# Nanobody replacements against PTS glucose transporter subunit IIA

The target is PTS glucose transporter subunit IIA from Bacillota.

Target sequence: MKKIKIYAPVDGVVRKLSYGKDAIFSKKILGDGCVIIPTDDKIYAPVTGKIGAMVDTGHAVGFISEDGVEVLVHIGMDTVNYEKDYFYLEKKVGDYVQAGDVIGHFDLKTLIYDERNVKTPVVIPTKKDKIKINLLKEGPIDLETEIMEIVF

Starting nanobody, numbered sequentially: QVQLQESGGGLVQAGGSLRLSCAKSGRNASSYDSGWFRQAPGKEREFVAAIFIKLGIINYADSVKGRFTILRDKGMNTAYLQMNSLEPEDTAVYYCAAFNFTFYSTNVEFFWGQGTQVTVSS

The two are predicted to dock like this:
Amino acid sequence: MKKIKIYAPVDGVVRKLSYGKDAIFSKKILGDGCVIIPTDDKIYAPVTGKIGAMVDTGHAVGFISEDGVEVLVHIGMDTVNYEKDYFYLEKKVGDYVQAGDVIGHFDLKTLIYDERNVKTPVVIPTKKDKIKINLLKEGPIDLETEIMEIVF
Amino acid sequence: QVQLQESGGGLVQAGGSLRLSCAKSGRNASSYDSGWFRQAPGKEREFVAAIFIKLGIINYADSVKGRFTILRDKGMNTAYLQMNSLEPEDTAVYYCAAFNFTFYSTNVEFFWGQGTQVTVSS
Repeated sequence: MKKIKIYAPVDGVVRKLSYGKDAIFSKKILGDGCVIIPTDDKIYAPVTGKIGAMVDTGHAVGFISEDGVEVLVHIGMDTVNYEKDYFYLEKKVGDYVQAGDVIGHFDLKTLIYDERNVKTPVVIPTKKDKIKINLLKEGPIDLETEIMEIVF
Repeated sequence: QVQLQESGGGLVQAGGSLRLSCAKSGRNASSYDSGWFRQAPGKEREFVAAIFIKLGIINYADSVKGRFTILRDKGMNTAYLQMNSLEPEDTAVYYCAAFNFTFYSTNVEFFWGQGTQVTVSS
């Protein structure tokens, strides 16, 4: 039995994924996971591995662990036509990262002032193989916190 | 606007196999993500499988992993659900869905087919 730990990609308050109440993430259509309400403005790698995907605006980043586990971090819940840049990434697709490495930051204060939804799904897209995803805690967390474990 | 046509449902014995098809037509049909959902009597519609074209991601509900496979045929704008090792609990109306997920919206619009009945006898 193999276990992989997922670390918090943002400091904040972690909740069950259903807390988000959106059409895609909260219904696990893109995979099981959790949602974080951020309390700080840094983005950290949740696993050791590489960055596999990144959207142009920087609000969603996909990581691939050394064991092949895909972790998607999506900062925010709702569609907007962004008229400002909120996300500033220091890494790019293909870069190697260790869990806890800073990969960038985002302007949390401005997002809140602009009344943007900052709820942050952290999901593991499932493949054909059965895996179990355990949420290890709810409540306050930081970059050193193991928020989920993946059991094969 | 995307239009969906499902086919391939029917009656099958437990342990058997069935393949569902979903043809997508309409404006930009090939760019939409594809999914399968199902609804048993008295239950809510539940997720079965999805293929996210732009993300390159395929995801399955835990209840069907290892038994069901979602496939697509680029040339025909058709998605398939290959269902193997069917169980009586898989009995439901199966709906094809199309949606255009981007990372910019978590409340995407779903387009639905009319559904096709799958009945698995014990």

Every structure and effect described here comes from a model's assessment of the interface, not from measurement.

## S105Y

Problem: What does S105Y, in the binder's CDR3, do?

Solution: Predicted affinity decreases. The serine only grazes target D78, and the mutant cannot be placed reliably. A bulky ring may be hard to fit here. The starting design remains the current lead.

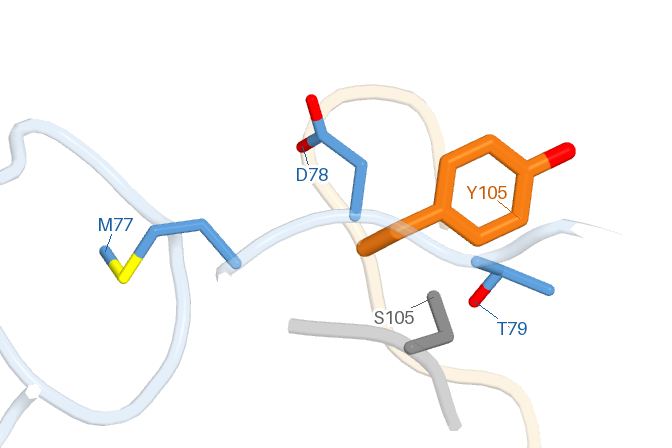
S105Y is overlaid on the earlier pose near target M77, D78 and T79, with the old side chain gray, the new one orange and target residues blue. In every panel, a dashed line is a polar contact in that particular model; a bond that most other predictions lack is treated as absent in the text.

## Y104F

Problem: How does the binder fare with Y104F in CDR3?

Solution: It is far less likely to bind, by the model, so the tyrosine stays. Y104 rests against target T57 and H59 and hydrogen-bonds to T79 through its backbone. Phenylalanine could in principle do the same, yet the mutant has no dependable pose. These contacts do not explain why losing the hydroxyl costs so much.

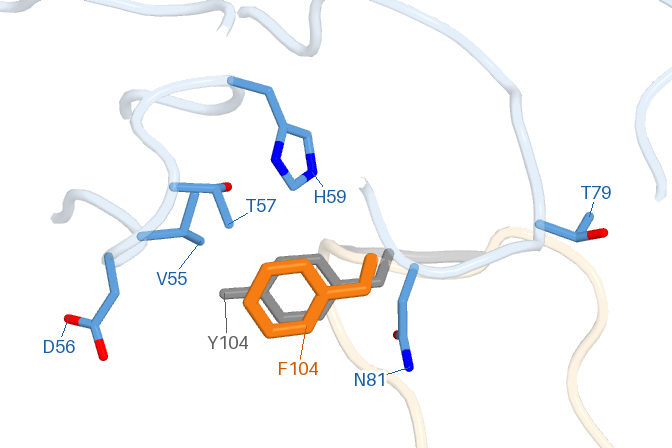
Y104F is shown with target V55, D56, T57, H59 and T79.

## N59D and S105H

Problem: What follows from pairing N59D in CDR2 with S105H in CDR3?

Solution: The pair is expected to hurt badly and is dropped. Binder N59 hydrogen-bonds to the backbone of target K28, I29 and T126. Aspartate lacks the amide's donor group and would bring a negative charge near backbone carbonyls. That is a plausible cause, but the pose is uncertain and S105H may contribute.

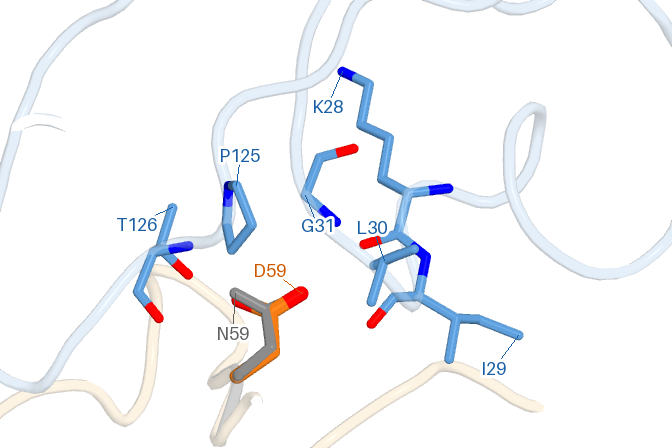
N59D is laid onto the earlier pose beside target K28, I29 and T126.

## F101Q, Y104F and T106L

Problem: What happens when CDR3 takes F101Q, Y104F and T106L together?

Solution: Predicted affinity decreases sharply, and the current lead stands. Binder F101 lies against hydrophobic target residues I24, F25 and L30, while binder T106 touches target D22, F25 and M77. The mutant's contacts cannot be assigned with confidence. Y104F alone is already very costly, so the other replacements cannot be judged.

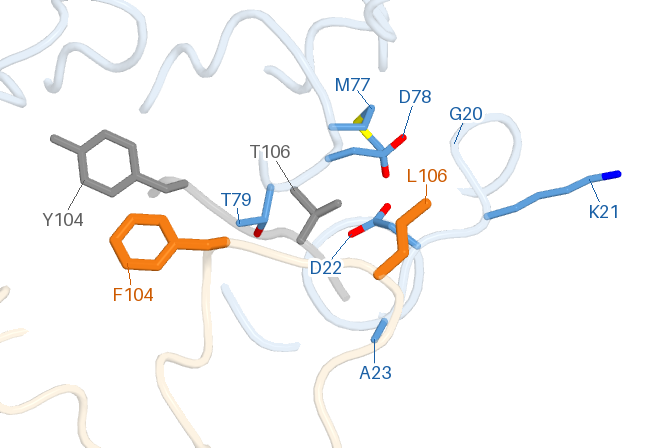
Y104F and T106L appear on the earlier pose near target D22, A23, M77 and T79.

## F52I, L55Y, S105V and V108A

Problem: How do F52I and L55Y in CDR2 combine with S105V and V108A in CDR3?

Solution: This mutant is expected to be a much weaker binder and is set aside. Binder F52 covers target I29 and L30, and binder V108 meets target I24; the other two positions make only glancing contact. Trimming hydrophobic side chains may loosen the fit, but without a reliable pose the cause stays open.

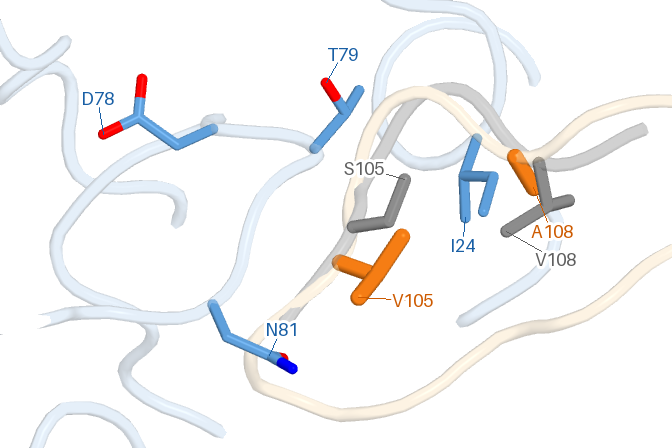
S105V and V108A are shown with target I24, D78, T79 and N81.

## F99W

Problem: What does the larger ring of F99W do in CDR3?

Solution: It is expected to help, and this mutant becomes the current lead. F99 has no consistent target contact, whereas W99 reaches target I24 and I29. The broader indole probably bridges a gap to these hydrophobic side chains. Elsewhere, binder T106 trades a backbone hydrogen bond with target A23 for one to D78, and binder N59 and K65 each lose a contact with target T126.

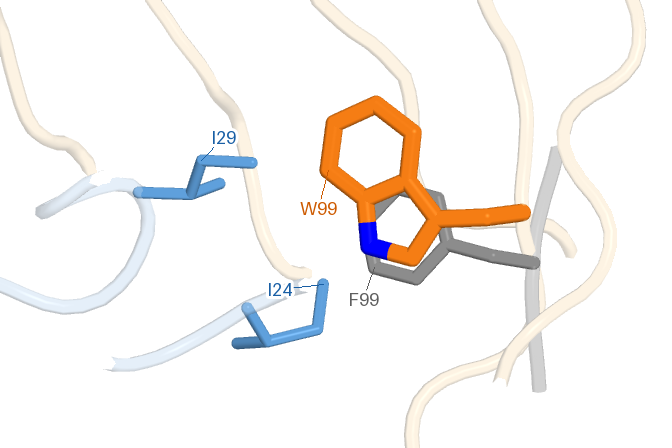
F99W is shown beside target I24 and I29.

## G56A, I57L and Y104F

Problem: With W99 in place, what comes of G56A and I57L in CDR2 plus Y104F?

Solution: By the model, binding becomes much less likely, and none of them is kept. Binder G56 brushes target K127, and binder I57 sits against target L30 and P125. No trustworthy pose emerges for the mutant. Y104F is the natural suspect given its effect alone, although the CDR2 replacements may add to the loss.

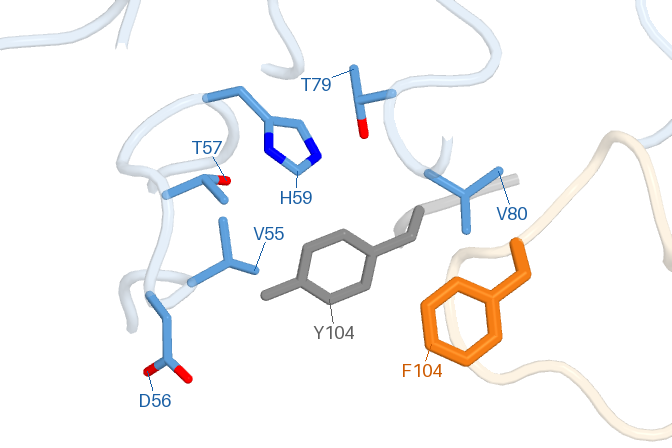
Y104F is overlaid on the earlier pose near target T57, H59, T79 and V80.

## S34D, I53L, T102S and S105N

Problem: What is the effect of S34D in CDR1, I53L in CDR2, and T102S and S105N in CDR3?

Solution: Predicted affinity increases, and all four join the current lead. None of the new side chains holds a steady target contact, so the effect may be indirect, perhaps through loop shape. Binder Y104 gains packing against target V55 and D56 while giving up backbone bonds with T79 and V80. Binder T106 gains a hydrogen bond to the backbone of target M77. No single replacement can take the credit.

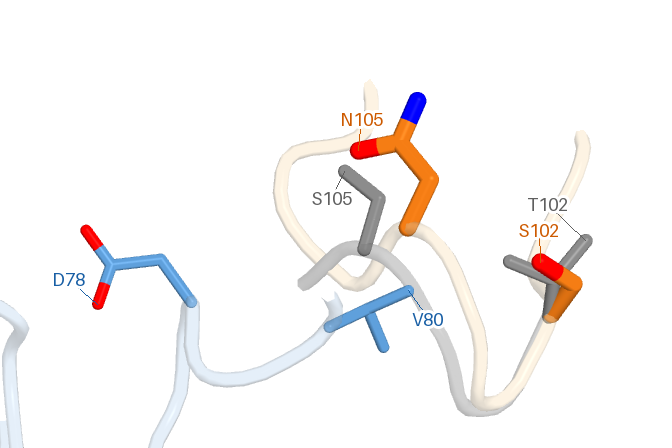
S105N and T102S are shown with target D78 and V80.

## T106N

Problem: How does CDR3 respond to T106N, one polar residue for another?

Solution: The replacement is expected to hurt greatly, so threonine is retained. T106 touches target F25 and hydrogen-bonds to the backbone of target M77. Its methyl and hydroxyl groups seem suited to this mixed surface. The longer amide may serve neither role, though the mutant's placement is too uncertain to tell.

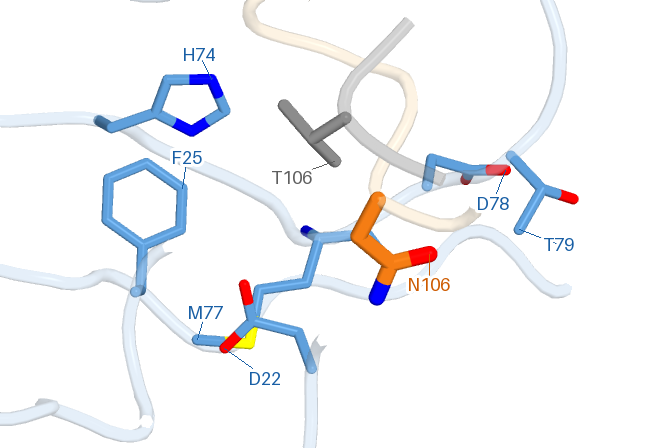
T106N is shown among target D22, F25, H74 and M77.

## Y104F alongside S102 and N105

Problem: What does Y104F do now that its CDR3 neighbours have changed?

Solution: A weaker binder is expected, and the current lead is unchanged. Here Y104 hydrogen-bonds to both the side chain and the backbone of target D56. F104 still meets target T57, H59 and V80, but loses those bonds and the packing against V55 and D56. In this pose, the hydroxyl appears to anchor the ring.

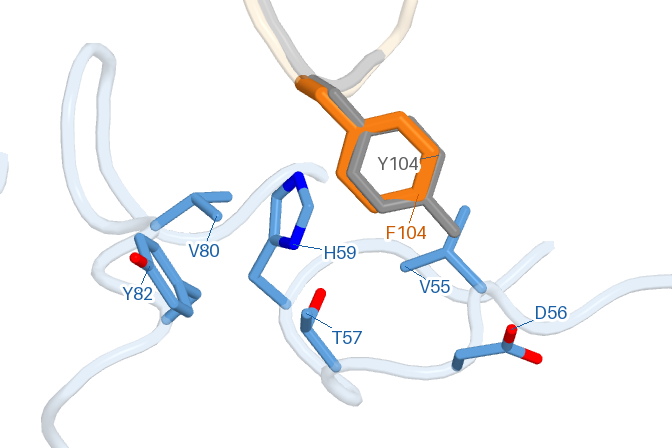
Y104F is shown with target V55, D56, T57, H59 and V80.

## F52L, L55F and G56L

Problem: What happens when CDR2 carries F52L, L55F and G56L?

Solution: Predicted affinity falls steeply, and the mutant is discarded. Binder F52 spans target I24, I29 and L30, while L52 reaches only L30. Binder F55 finds no steady partner, and L56 merely skims target K127. Binder Y104 also loses packing against target D56 and V80, so the damage may extend beyond CDR2.

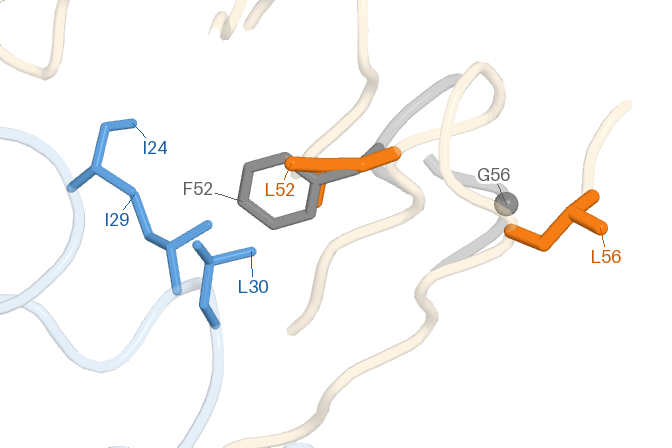
F52L and G56L are shown with target I24, I29 and L30.

## F52T and F101V

Problem: What results from removing aromatic rings with F52T in CDR2 and F101V in CDR3?

Solution: The mutant is more likely to bind, by the model, and takes over as the current lead. Binder T52 keeps only target L30, and V101 has no steady contact, but the pose shifts. Binder L55 now settles against target V55 and L72, and binder N59 against target L30. Binder D62 also moves away from the like charge of target D32.

The smaller side chains may together permit a better seating that outweighs the lost packing. Shrinking position 52 is no general recipe, since the combinations containing isoleucine or leucine there fare poorly.

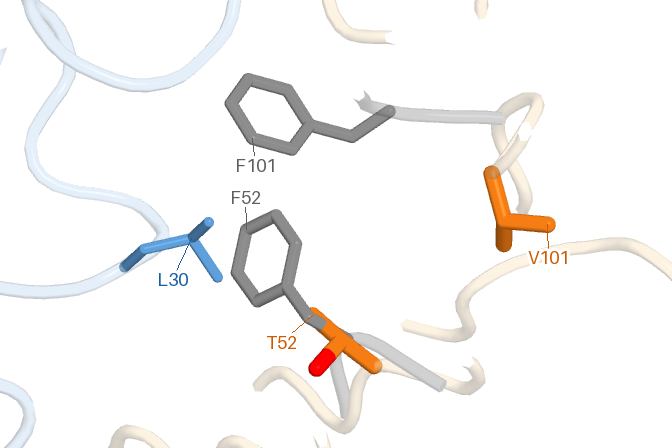
F52T and F101V are shown near target L30, with the old binder laid onto the new pose.

## L55M, I58T and S102D

Problem: In this pose, how do L55M and I58T in CDR2 and S102D in CDR3 fare?

Solution: They are expected to make a stronger binder and are carried forward. Binder M55 keeps target V55 and L72 and adds A53, M54, A60 and V61; its flexible side chain plausibly moulds to these hydrophobic strands. Binder T58 touches target K127 more lightly than I58 does.

Where binder S102 only grazes the target, D102 rests on target H59 and forms backbone hydrogen bonds with T79 and V80. Binder Y104 also gains a backbone bond with target A23. Either loop, or both, could account for the gain.

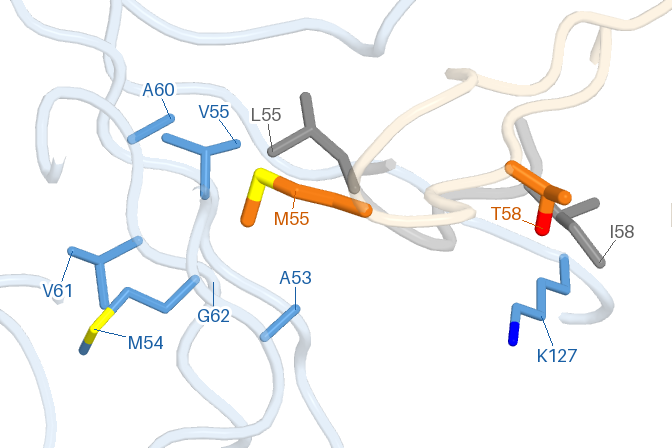
L55M and I58T are shown with target A53, M54, V55, A60, V61 and K127.

## D102R

Problem: What does reversing a CDR3 charge with D102R do?

Solution: Predicted affinity decreases, so aspartate stays. R102 touches target V80 but loses the contact with H59 and the backbone bonds with T79 and V80. Binder F103 also slips off target V80. Because the lost bonds use the binder's backbone, arginine may be displacing the loop, whether through bulk or charge.

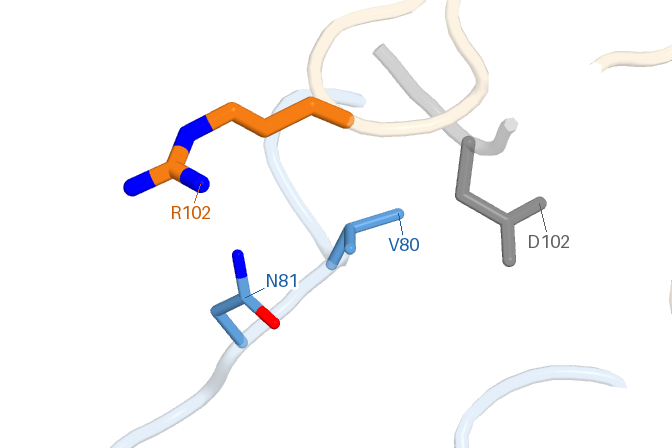
D102R is shown near target V80 and N81, with the old binder laid onto the new pose.

## N59Q, D102H and Y104H

Problem: How do N59Q in CDR2 and D102H and Y104H in CDR3 affect the current lead?

Solution: They are expected to hurt severely and are not adopted. All three original residues hydrogen-bond to the target's backbone: N59 at K28, I29 and T126, D102 at T79 and V80, and Y104 at A23 and M77. The Y104 ring now lies against target I24, F25 and H74. Disturbing several anchors at once may be why no convincing pose is found, but their shares cannot be separated.

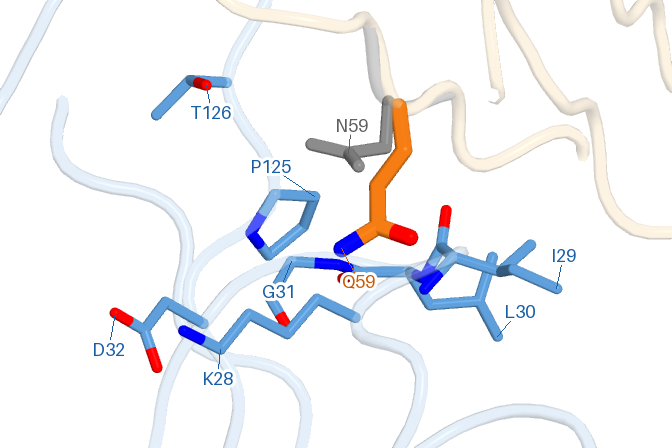
N59Q is laid onto the earlier pose beside target K28, I29, L30, P125 and T126.

## The resulting design

The best design overall is the mutant that adds L55M, I58T and S102D. Relative to the start, it carries S34D, F52T, I53L, L55M, I58T, F99W, F101V, T102D and S105N. It is far more likely to bind, by the model, and its interface is predicted with confidence.

Final sequence: QVQLQESGGGLVQAGGSLRLSCAKSGRNASSYDDGWFRQAPGKEREFVAAITLKMGITNYADSVKGRFTILRDKGMNTAYLQMNSLEPEDTAVYYCAAWNVDFYNTNVEFFWGQGTQVTVSS

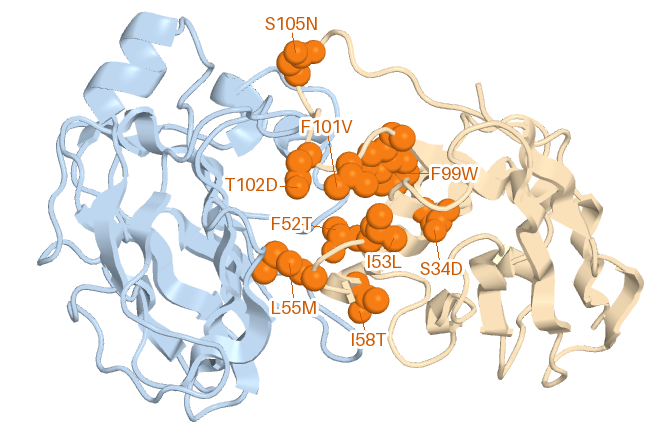
The whole final complex is shown with the target pale blue, the binder pale orange and side chains that differ from the start as orange spheres.

## What this target wants from a binder

The predictions favor hydrophobic cover on two target patches. Around I24 and I29, it comes from the binder's aromatic W99, F110 and F47. On the strands bearing target V55, A60 and L72, it comes from the flexible binder M55.

They also favor hydrogen bonds to the target's backbone, made by a short amide at binder position 59, by the CDR3 backbone at D102, Y104 and N105, and by the framework backbone at Y60 and G66. Aspartate is preferred to arginine at 102. Tyrosine is preferred to phenylalanine at 104, and threonine to asparagine at 106, although both comparisons precede the pose shift.

The predictions discourage a bulky ring at 105 and replacing several hydrogen-bonding anchors together. Phenylalanines at 52 and 101 can give way to threonine and valine as a pair, apparently because the binder reseats and finds contacts elsewhere.